Editing a helical minibinder against a Chryseobacterium DUF6876 domain-containing protein

Target sequence: MNSNNRTSANDLYNVYLVPEELHGYKDGYEFTEGVYDITTYENCLWLFDLILDQKTDADPETQIWCLKRMKQDFFMLTCKNKEGRKCAEIKNVEACFYFDDLTIIKKGKLFCLPIEENIY

Starting binder sequence: PEELVEILKDFLERVEKATDPQEKERIIAEAKREIRDVMQEMYFEAEEELEEMLESGEITEEEFYEAYFEVQEENYELRFRLYTFVESFQ

In silico complex, binder last:
Amino acid sequence: MNSNNRTSANDLYNVYLVPEELHGYKDGYEFTEGVYDITTYENCLWLFDLILDQKTDADPETQIWCLKRMKQDFFMLTCKNKEGRKCAEIKNVEACFYFDDLTIIKKGKLFCLPIEENIY
Amino acid sequence: PEELVEILKDFLERVEKATDPQEKERIIAEAKREIRDVMQEMYFEAEEELEEMLESGEITEEEFYEAYFEVQEENYELRFRLYTFVESFQ
């Protein structure tokens, strides 16, 4: 189990049960406490910059961004809307990231973790 | 580490006394946050030690990355096991 199967990042970043003050990021974007922590401790700001580069802000709907390890240090990043329709797909993302996957919820300019979706 | 043992002892005493699910949920969440803080401090301390060894020439770059990934894996595996343990009381 442990030799080549790592946990989801969301399984270790799951202690965010109450709303906290939001953290500012570039261009008016904001991070919840959970997103702020994971970017700080997992050094994954690059992921959020990659998401922003997709220029999906014109759609006000909730976006579900999933980073998933495909092979070794290569990941796929996908975005789906609430209906499950894929609206972005980036293949062959090379990254130094410990976990096998991470899901981020984007609501307009707010990034949050799934556990935080309904408390802000 | 001695801090983790103290966290777990306190957790066990508190969760044994808890009578409703909401109180148990709070106790579990608090234990996880305390575990997180200790594990993150241990991780940063280990990373800093490896960086110092690399800068001093005590280890090569290859040795640094090998040790770094081992520290990372051990840290997260222990944290996951500790989270699973406390969650089992829910």
């Amino acid at each position: 189990m442990n030799s080549n199967n790592r946990t989801s990042a969301n399984d270790l970043y799951n202690v965010y049960l109450v709303p906290e003050e939001l953290h500012g990021y570039k261009d008016g974007y904001e991070f919840t406490e959970g997103v702020y922590d994971i970017t700080t401790y997992e050094n994954c700001l690059w992921l959020f910059d990659l998401i922003l580069d997709q220029k999906t802000d014109a759609d006000p709907e909730t976006q579900i961004w999933c980073l998933k390890r495909m092979k070794q240090d290569f990941f796929m990043l996908t975005c789906k809307n609430k209906e499950g329709r894929k609206c972005a797909e980036i293949k062959n993302v090379e990254a130094c990231f410990y976990f096998d996957d991470l899901t981020i919820i984007k609501k307009g300019k707010l990034f949050c973790l799934p556990i935080e979706e309904n408390i802000y | 580490p001695e801090e983790l043992v103290e966290i777990l002892k306190d957790f066990l005493e508190r969760v044994e006394k808890a009578t409703d699910p909401q109180e148990k949920e709070r106790i579990i969440a608090e234990a996880k946050r305390e575990i997180r803080d200790v594990m993150q401090e241990m991780y940063f301390e280990a990373e800093e030690e490896l960086e110092e060894m690399l800068e001093s020439g005590e280890i090569t770059e290859e040795e640094f990355y090998e040790a770094y990934f081992e520290v990372q894996e051990e840290n997260y595996e222990l944290r996951f096991r500790l989270y699973t343990f406390v969650e089992s009381f829910q």

The site on the target, a DUF6876 domain-containing protein, combined helical residues (including Leu12, Glu33, Asp37, Thr40, Tyr41 and Glu42) with loop residues (including Tyr13 to Val18, Glu20, Tyr98 and Phe99). The 90-residue binder faced it with helices 2 and 3. All structures and binding effects here were computed, not measured, and may be mistaken. Each mutant was made from the running best, initially the starting binder, and compared with it.

Mutant 1. Arg81Lys changed a residue on binder helix 3 that had no stable contact with the target. The edit was predicted to be neutral and was not kept. Lysine made no lasting contact either, and it preserved the positive charge.

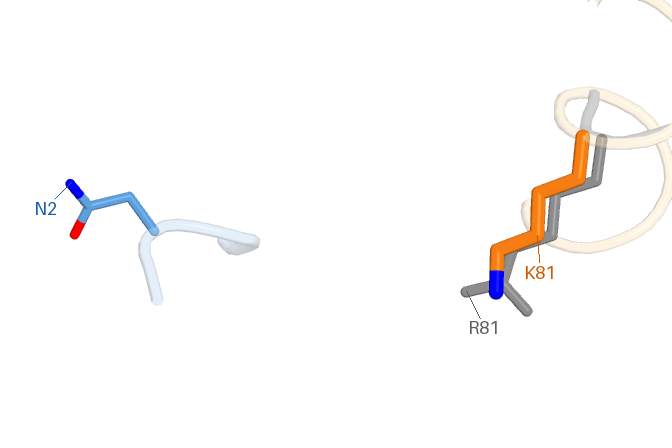
Arg81Lys near target Asn2, with the old side chain in gray, the new one in orange and target residues in blue. The close-ups each come from a single predicted structure, whose polar contacts are dashed; only those that persist from model to model count as bonds in the text.

Mutant 2. Arg81Asn put a shorter, uncharged side chain at the same non-contacting position. Predicted binding was about the same, so Arg81 stayed. Asparagine also failed to engage the target, suggesting that neither length nor charge mattered much here.

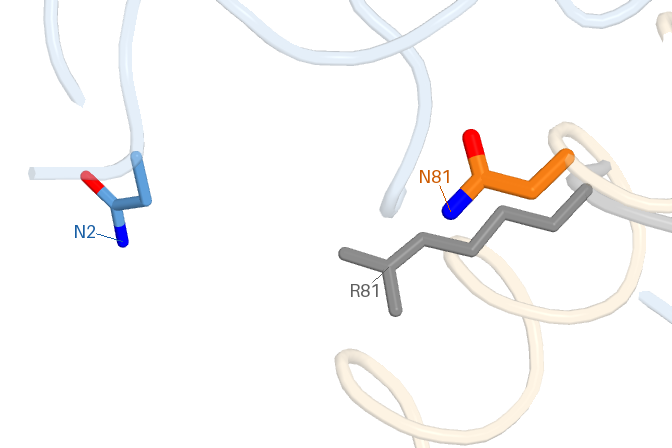
Arg81Asn, shown with target Asn2.

Mutant 3. Gln72Lys replaced a helix 3 glutamine that lay against target Tyr98. The mutant was predicted to bind more tightly and became the running best. Lys72 kept that packing and added a salt bridge to target Glu42. The pose shifted: binder Arg36 settled against target Val15 and Tyr16, and binder Phe69 against Tyr98, while binder Tyr83 left target Leu12. Lysine probably suited the spot because its carbon chain could rest on a ring while its tip paired with an acid.

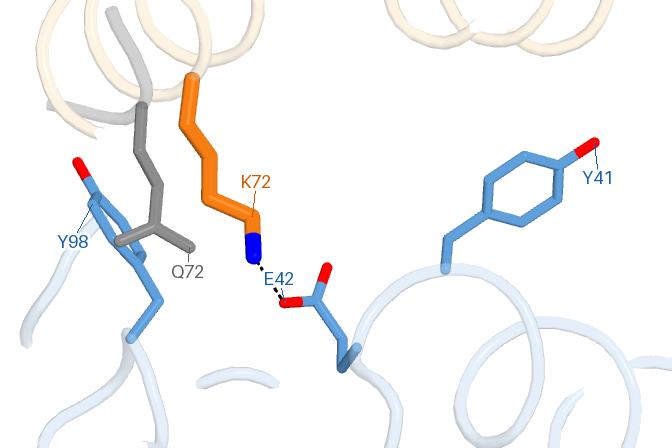
Gln72Lys, shown with target Tyr41, Glu42 and Tyr98.

Mutant 4. Tyr76Glu altered a helix 3 residue that nestled among target Leu12, Glu42, Tyr98 and Phe99, hydrogen-bonded to Glu42 and made a backbone hydrogen bond with target Asn5. The edit was predicted to be strongly deleterious and was dropped. The mutant could not be placed reliably on the target, so its contacts were unknown. Plausibly, losing the ring emptied a largely hydrophobic patch and put a negative charge beside Glu42.

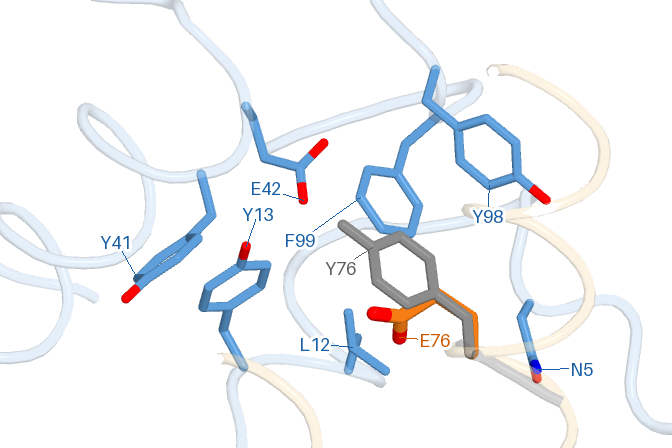
Tyr76Glu overlaid on the earlier design's pose, with target Leu12, Glu42, Tyr98 and Phe99 among the residues drawn.

Mutant 5. Arg36Ile exchanged the helix 2 arginine that rested on target Val15 and Tyr16 for a branched hydrophobic residue. This mutant was predicted to bind more weakly and was set aside. Its placement on the target was too uncertain to read contacts from. Isoleucine may have lacked the reach and charge for a surface that also carried target Glu20 and Asp37.

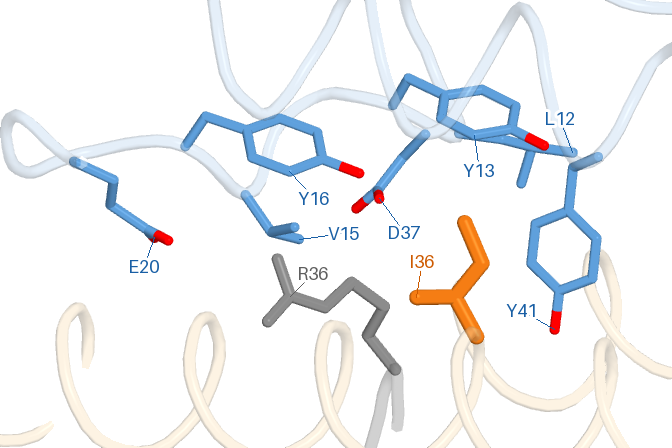
Arg36Ile, shown with target residues including Val15, Tyr16, Glu20 and Asp37.

Mutant 6. Lys32Tyr replaced a helix 2 lysine that touched target Val15. The mutant was predicted to bind much more tightly and took over as the running best. Tyr32 covered target Leu17 as well as Val15. Elsewhere, binder Ala29 met target Val18, binder Arg36 hydrogen-bonded to the Val15 backbone, and binder Gln40 gained a backbone hydrogen bond with target Tyr41. A broad ring probably matched this hydrophobic loop better than a flexible, charged chain did.

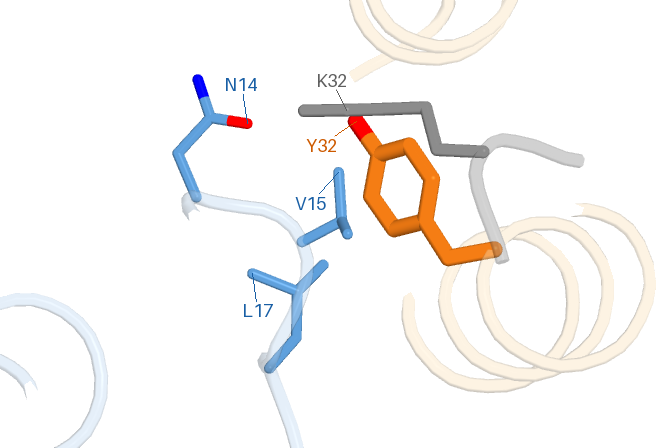
Lys32Tyr, shown with target Asn14, Val15 and Leu17.

Mutant 7. Arg36Leu returned to the arginine, which now packed against target Val15 and Tyr16, hydrogen-bonded to the Val15 backbone and formed salt bridges with target Glu20 and Asp37. Much weaker binding was predicted, and Arg36 was retained. Leu36 touched only target Tyr41. Binder Arg33 picked up salt bridges to target Glu33 and Asp37, but binder Gln40, Phe44 and Arg79 lost contacts around target Thr40 and Tyr41. As with isoleucine, a hydrophobic side chain apparently could not replace arginine's long reach and polar head.

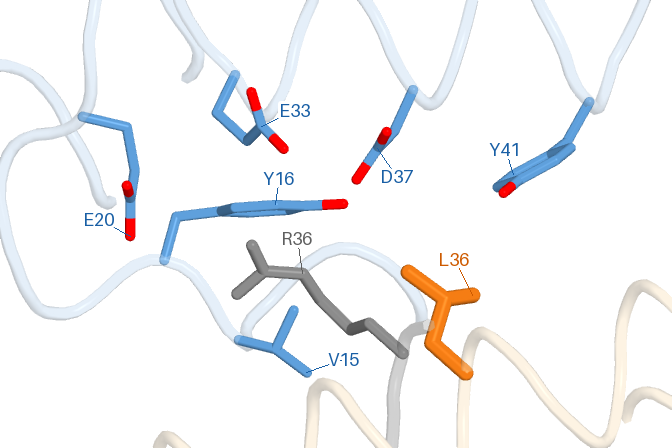
Arg36Leu, shown with target Val15, Tyr16, Glu20, Glu33, Asp37 and Tyr41.

Mutant 8. Glu77Gly removed a helix 3 side chain that had no persistent target contact. The edit was predicted to be deleterious and was not carried forward. Gly77 only grazed target Asn5, while binder Arg36 and Gln40 lost hydrogen bonds and binder Phe44 left target Thr40. Local contacts did not explain this, but glycine tends to destabilize helices and may have loosened the scaffold.

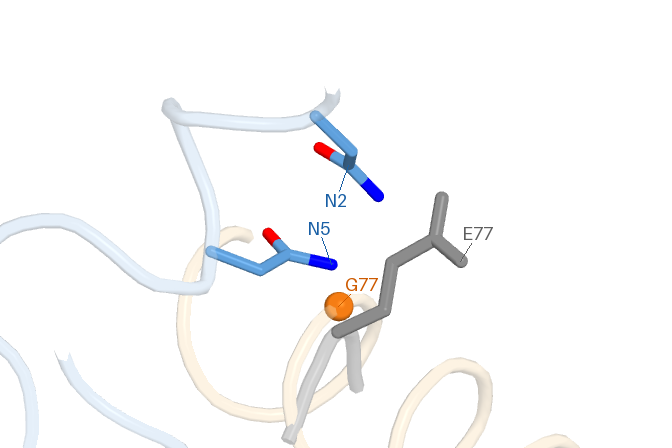
Glu77Gly, shown with target Asn2 and Asn5.

Mutant 9. Tyr43Phe took the hydroxyl off a helix 2 residue that leaned on target Tyr41. The mutant was predicted to bind more weakly, so Tyr43 stayed. Phe43 had no stable contact, and binder Gln40 and Tyr76 also lost interactions with Tyr41. The hydroxyl may have helped seat the ring, although the running best showed no steady hydrogen bond from it to the target.

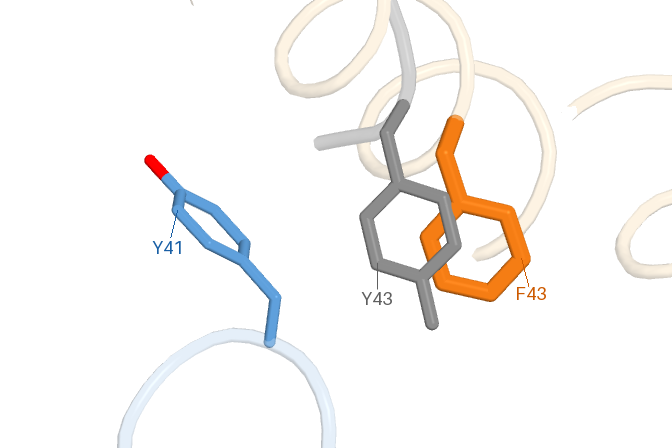
Tyr43Phe, shown with target Tyr41.

Mutant 10. Glu25Asp shortened a helix 2 residue that only brushed target Leu17. The change was predicted to be neutral and was not adopted. Asp25 made no lasting contact, so the original touch probably contributed little.

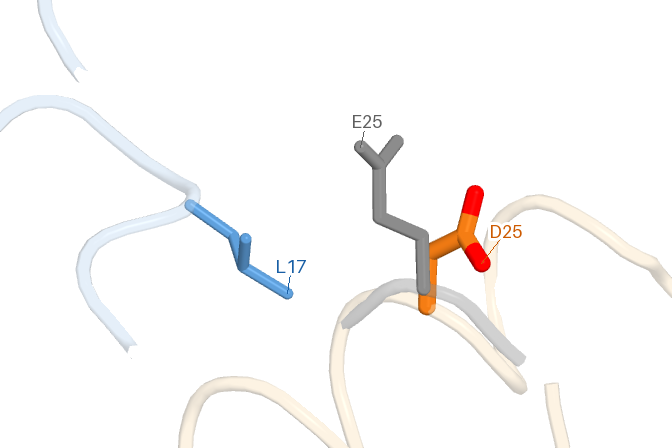
Glu25Asp, shown with target Leu17.

Mutant 11. Phe44Glu swapped the helix 2 ring that sat on target Thr40 for an acid. Binding was predicted to be weaker, and the edit was discarded. Glu44 did not hold on to the target, and binder Gln40, Tyr76 and Arg79 lost contacts with target Tyr41, Glu42 and Tyr13, respectively. Lost packing was a likely cause, perhaps compounded by adding negative charge near an acidic target helix.

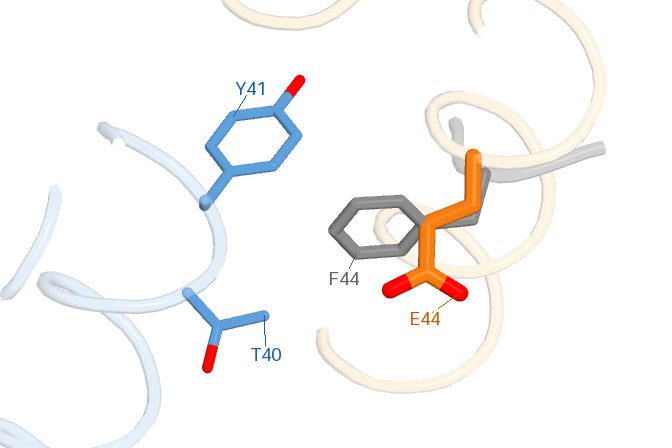
Phe44Glu, shown with target Thr40 and Tyr41.

Mutant 12. Glu73Arg reversed the charge of a helix 3 residue that packed against target Tyr98 and hydrogen-bonded to it. This was predicted to be deleterious, and the running best stood. Arg73 made only glancing contact with Tyr98, and binder Tyr76 came away from target Tyr41. The likely reason was that arginine, unlike a carboxylate, could not accept a hydrogen bond from the tyrosine hydroxyl.

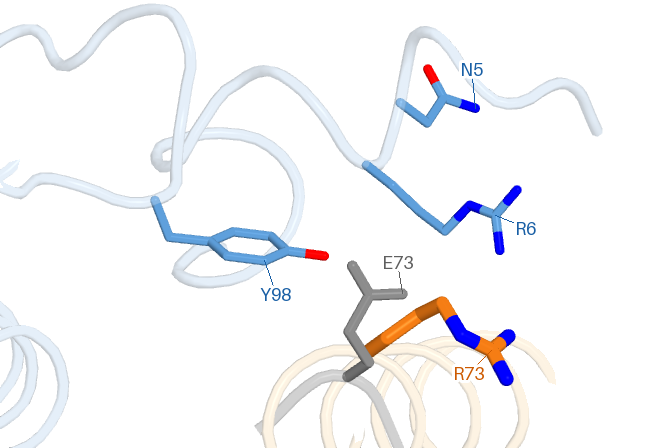
Glu73Arg, shown with target Asn5, Arg6 and Tyr98.

Mutant 13. Arg79Leu replaced a helix 3 arginine that stretched across target Leu12, Tyr13 and Tyr41. The mutant was predicted to bind more weakly and was not kept. Leu79 merely skimmed Leu12 and Tyr41. Binder Arg36 lost its hold on target Val15, and new interactions, including its salt bridge to target Glu33, evidently did not compensate. Leucine was probably too short to span this patch.

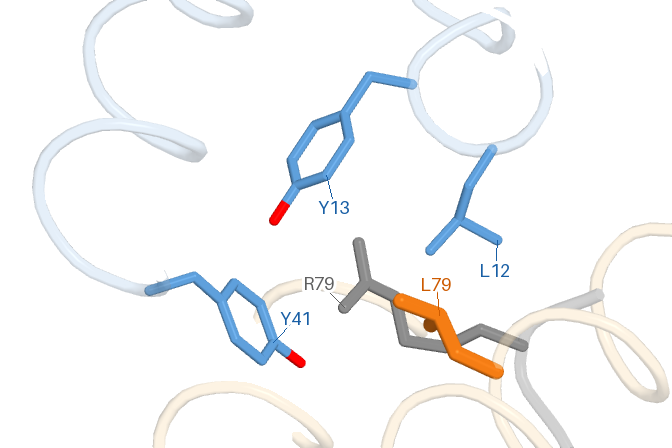
Arg79Leu, shown with target Leu12, Tyr13 and Tyr41.

Mutant 14. Gln40Lys changed a helix 2 residue that packed against target Tyr41 and shared a backbone hydrogen bond with it. The edit was predicted to be beneficial and was carried into the running best. Lys40 preserved those contacts and added salt bridges to target Glu33 and Asp37. Binder Tyr43 gained a hydrogen bond to the Tyr41 backbone and binder Arg79 one to target Tyr13, though binder Tyr76 stopped packing on target Glu42. As at binder position 72, lysine seemed to pair with nearby acids without giving up an aromatic neighbor.

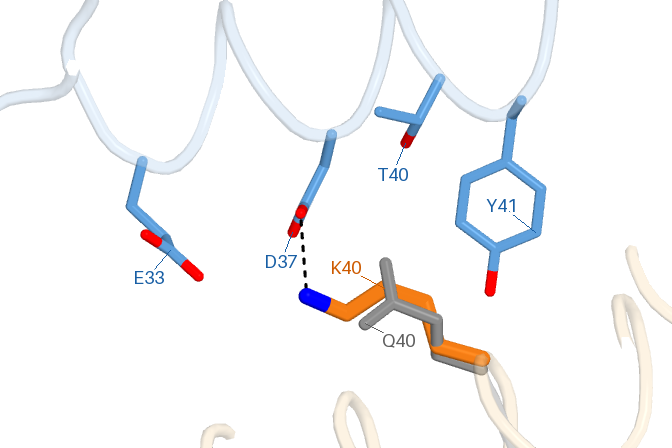
Gln40Lys, shown with target Glu33, Asp37, Thr40 and Tyr41.

Mutant 15. Glu73Asp shortened the binder acid that touched and hydrogen-bonded to target Tyr98. Predicted binding was essentially unchanged, and Glu73 remained. Asp73 kept the same interactions, while a few contacts shifted elsewhere. Taken with the arginine result, this suggested that the carboxylate mattered more than its exact reach.

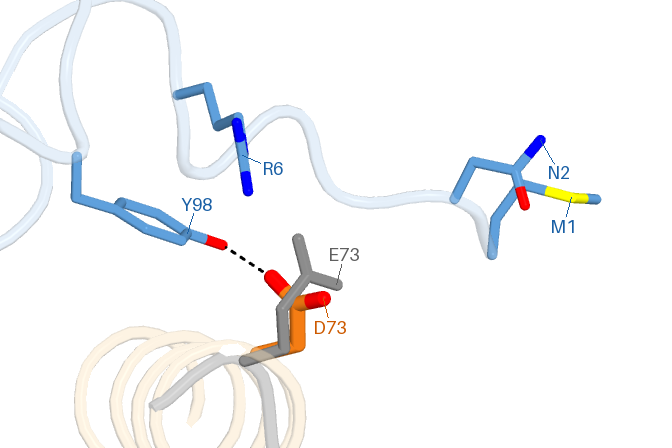
Glu73Asp, shown with target Met1, Asn2, Arg6 and Tyr98.

Mutant 16. Arg79Lys kept the charge of a binder residue that lay across target Leu12, Tyr13 and Tyr41 and now hydrogen-bonded to Tyr13. The mutant was predicted to bind more weakly and was dropped. Lys79 retained only Leu12. Some contacts formed elsewhere, but binder Arg36 lost target Val15 and binder Lys40 lost its backbone hydrogen bond with Tyr41. Since neither leucine nor lysine could substitute, arginine's length and flat guanidinium group were probably what suited these tyrosines.

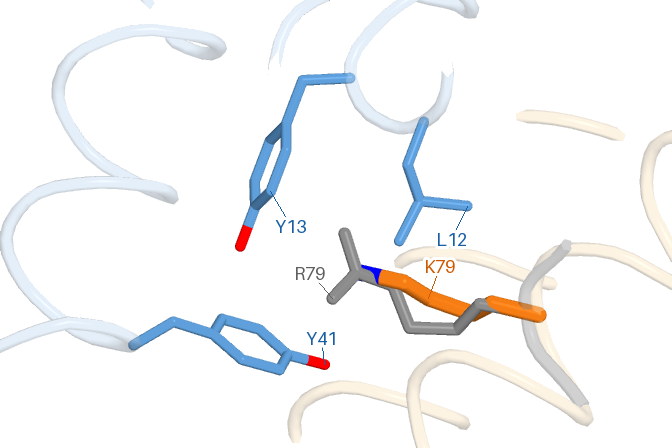
Arg79Lys, shown with target Leu12, Tyr13 and Tyr41.

Mutant 17. Tyr32Phe removed the hydroxyl from the binder ring covering target Val15 and Leu17. The edit was predicted to be neutral, so Tyr32 stayed. Phe32 covered the same residues, while binder Glu87 gained a hydrogen bond to target Asn14 and binder Tyr43 lost its bond to the target Tyr41 backbone. The ring, not the hydroxyl, therefore appeared responsible for the earlier gain over lysine.

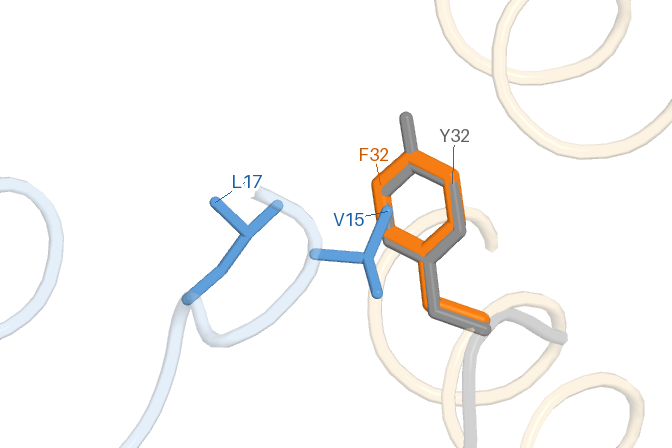
Tyr32Phe, shown with target Val15 and Leu17.

The overall best was mutant 14, carrying Lys32Tyr + Gln40Lys + Gln72Lys. It was predicted to bind much more tightly than the starting binder, with a confidently modelled interface.

Final binder sequence: PEELVEILKDFLERVEKATDPQEKERIIAEAYREIRDVMKEMYFEAEEELEEMLESGEITEEEFYEAYFEVKEENYELRFRLYTFVESFQ

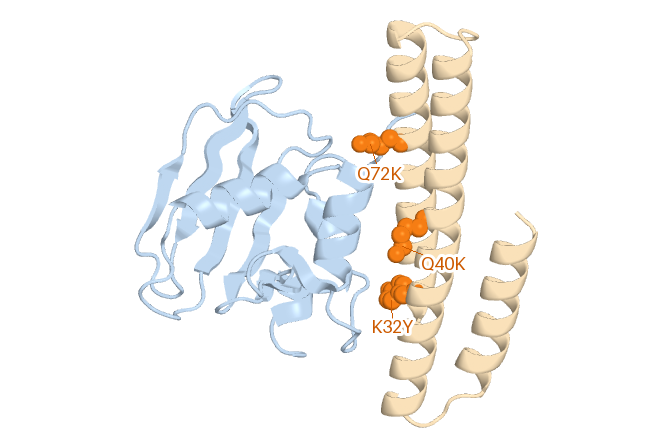
The final complex, with the target in pale blue, the binder in pale orange and the side chains that differ from the start as orange spheres.

On binder helix 2, the predictions favored an aromatic ring at position 32, either tyrosine or phenylalanine, over target Val15 and Leu17. They favored arginine at 36, linking the Val15 loop to target Glu20 and Asp37, and lysine at 40, pairing with target Glu33 and Asp37 while resting on Tyr41. Binder Tyr43 and Phe44 were best left against target Tyr41 and Thr40.

On binder helix 3, they favored lysine at 72 for target Glu42 and Tyr98, and either acid at 73 for Tyr98. Tyrosine at 76 filled the patch formed by target Leu12, Tyr41, Tyr98 and Phe99, and arginine at 79 spanned target Leu12, Tyr13 and Tyr41. Binder Ala29, Phe69 and Tyr83 added packing but were never varied, while positions 25 and 81 tolerated the edits tried.

The predictions disfavored acids in place of the binder's rings at 44 and 76, aliphatic residues in place of its arginines at 36 and 79, arginine at 73 and glycine at 77. Even the conservative Tyr43Phe and Arg79Lys were predicted to weaken binding. Overall, the favored binder laid rings over the target's hydrophobic patches and offered long, positively charged side chains where its acids sat beside tyrosines.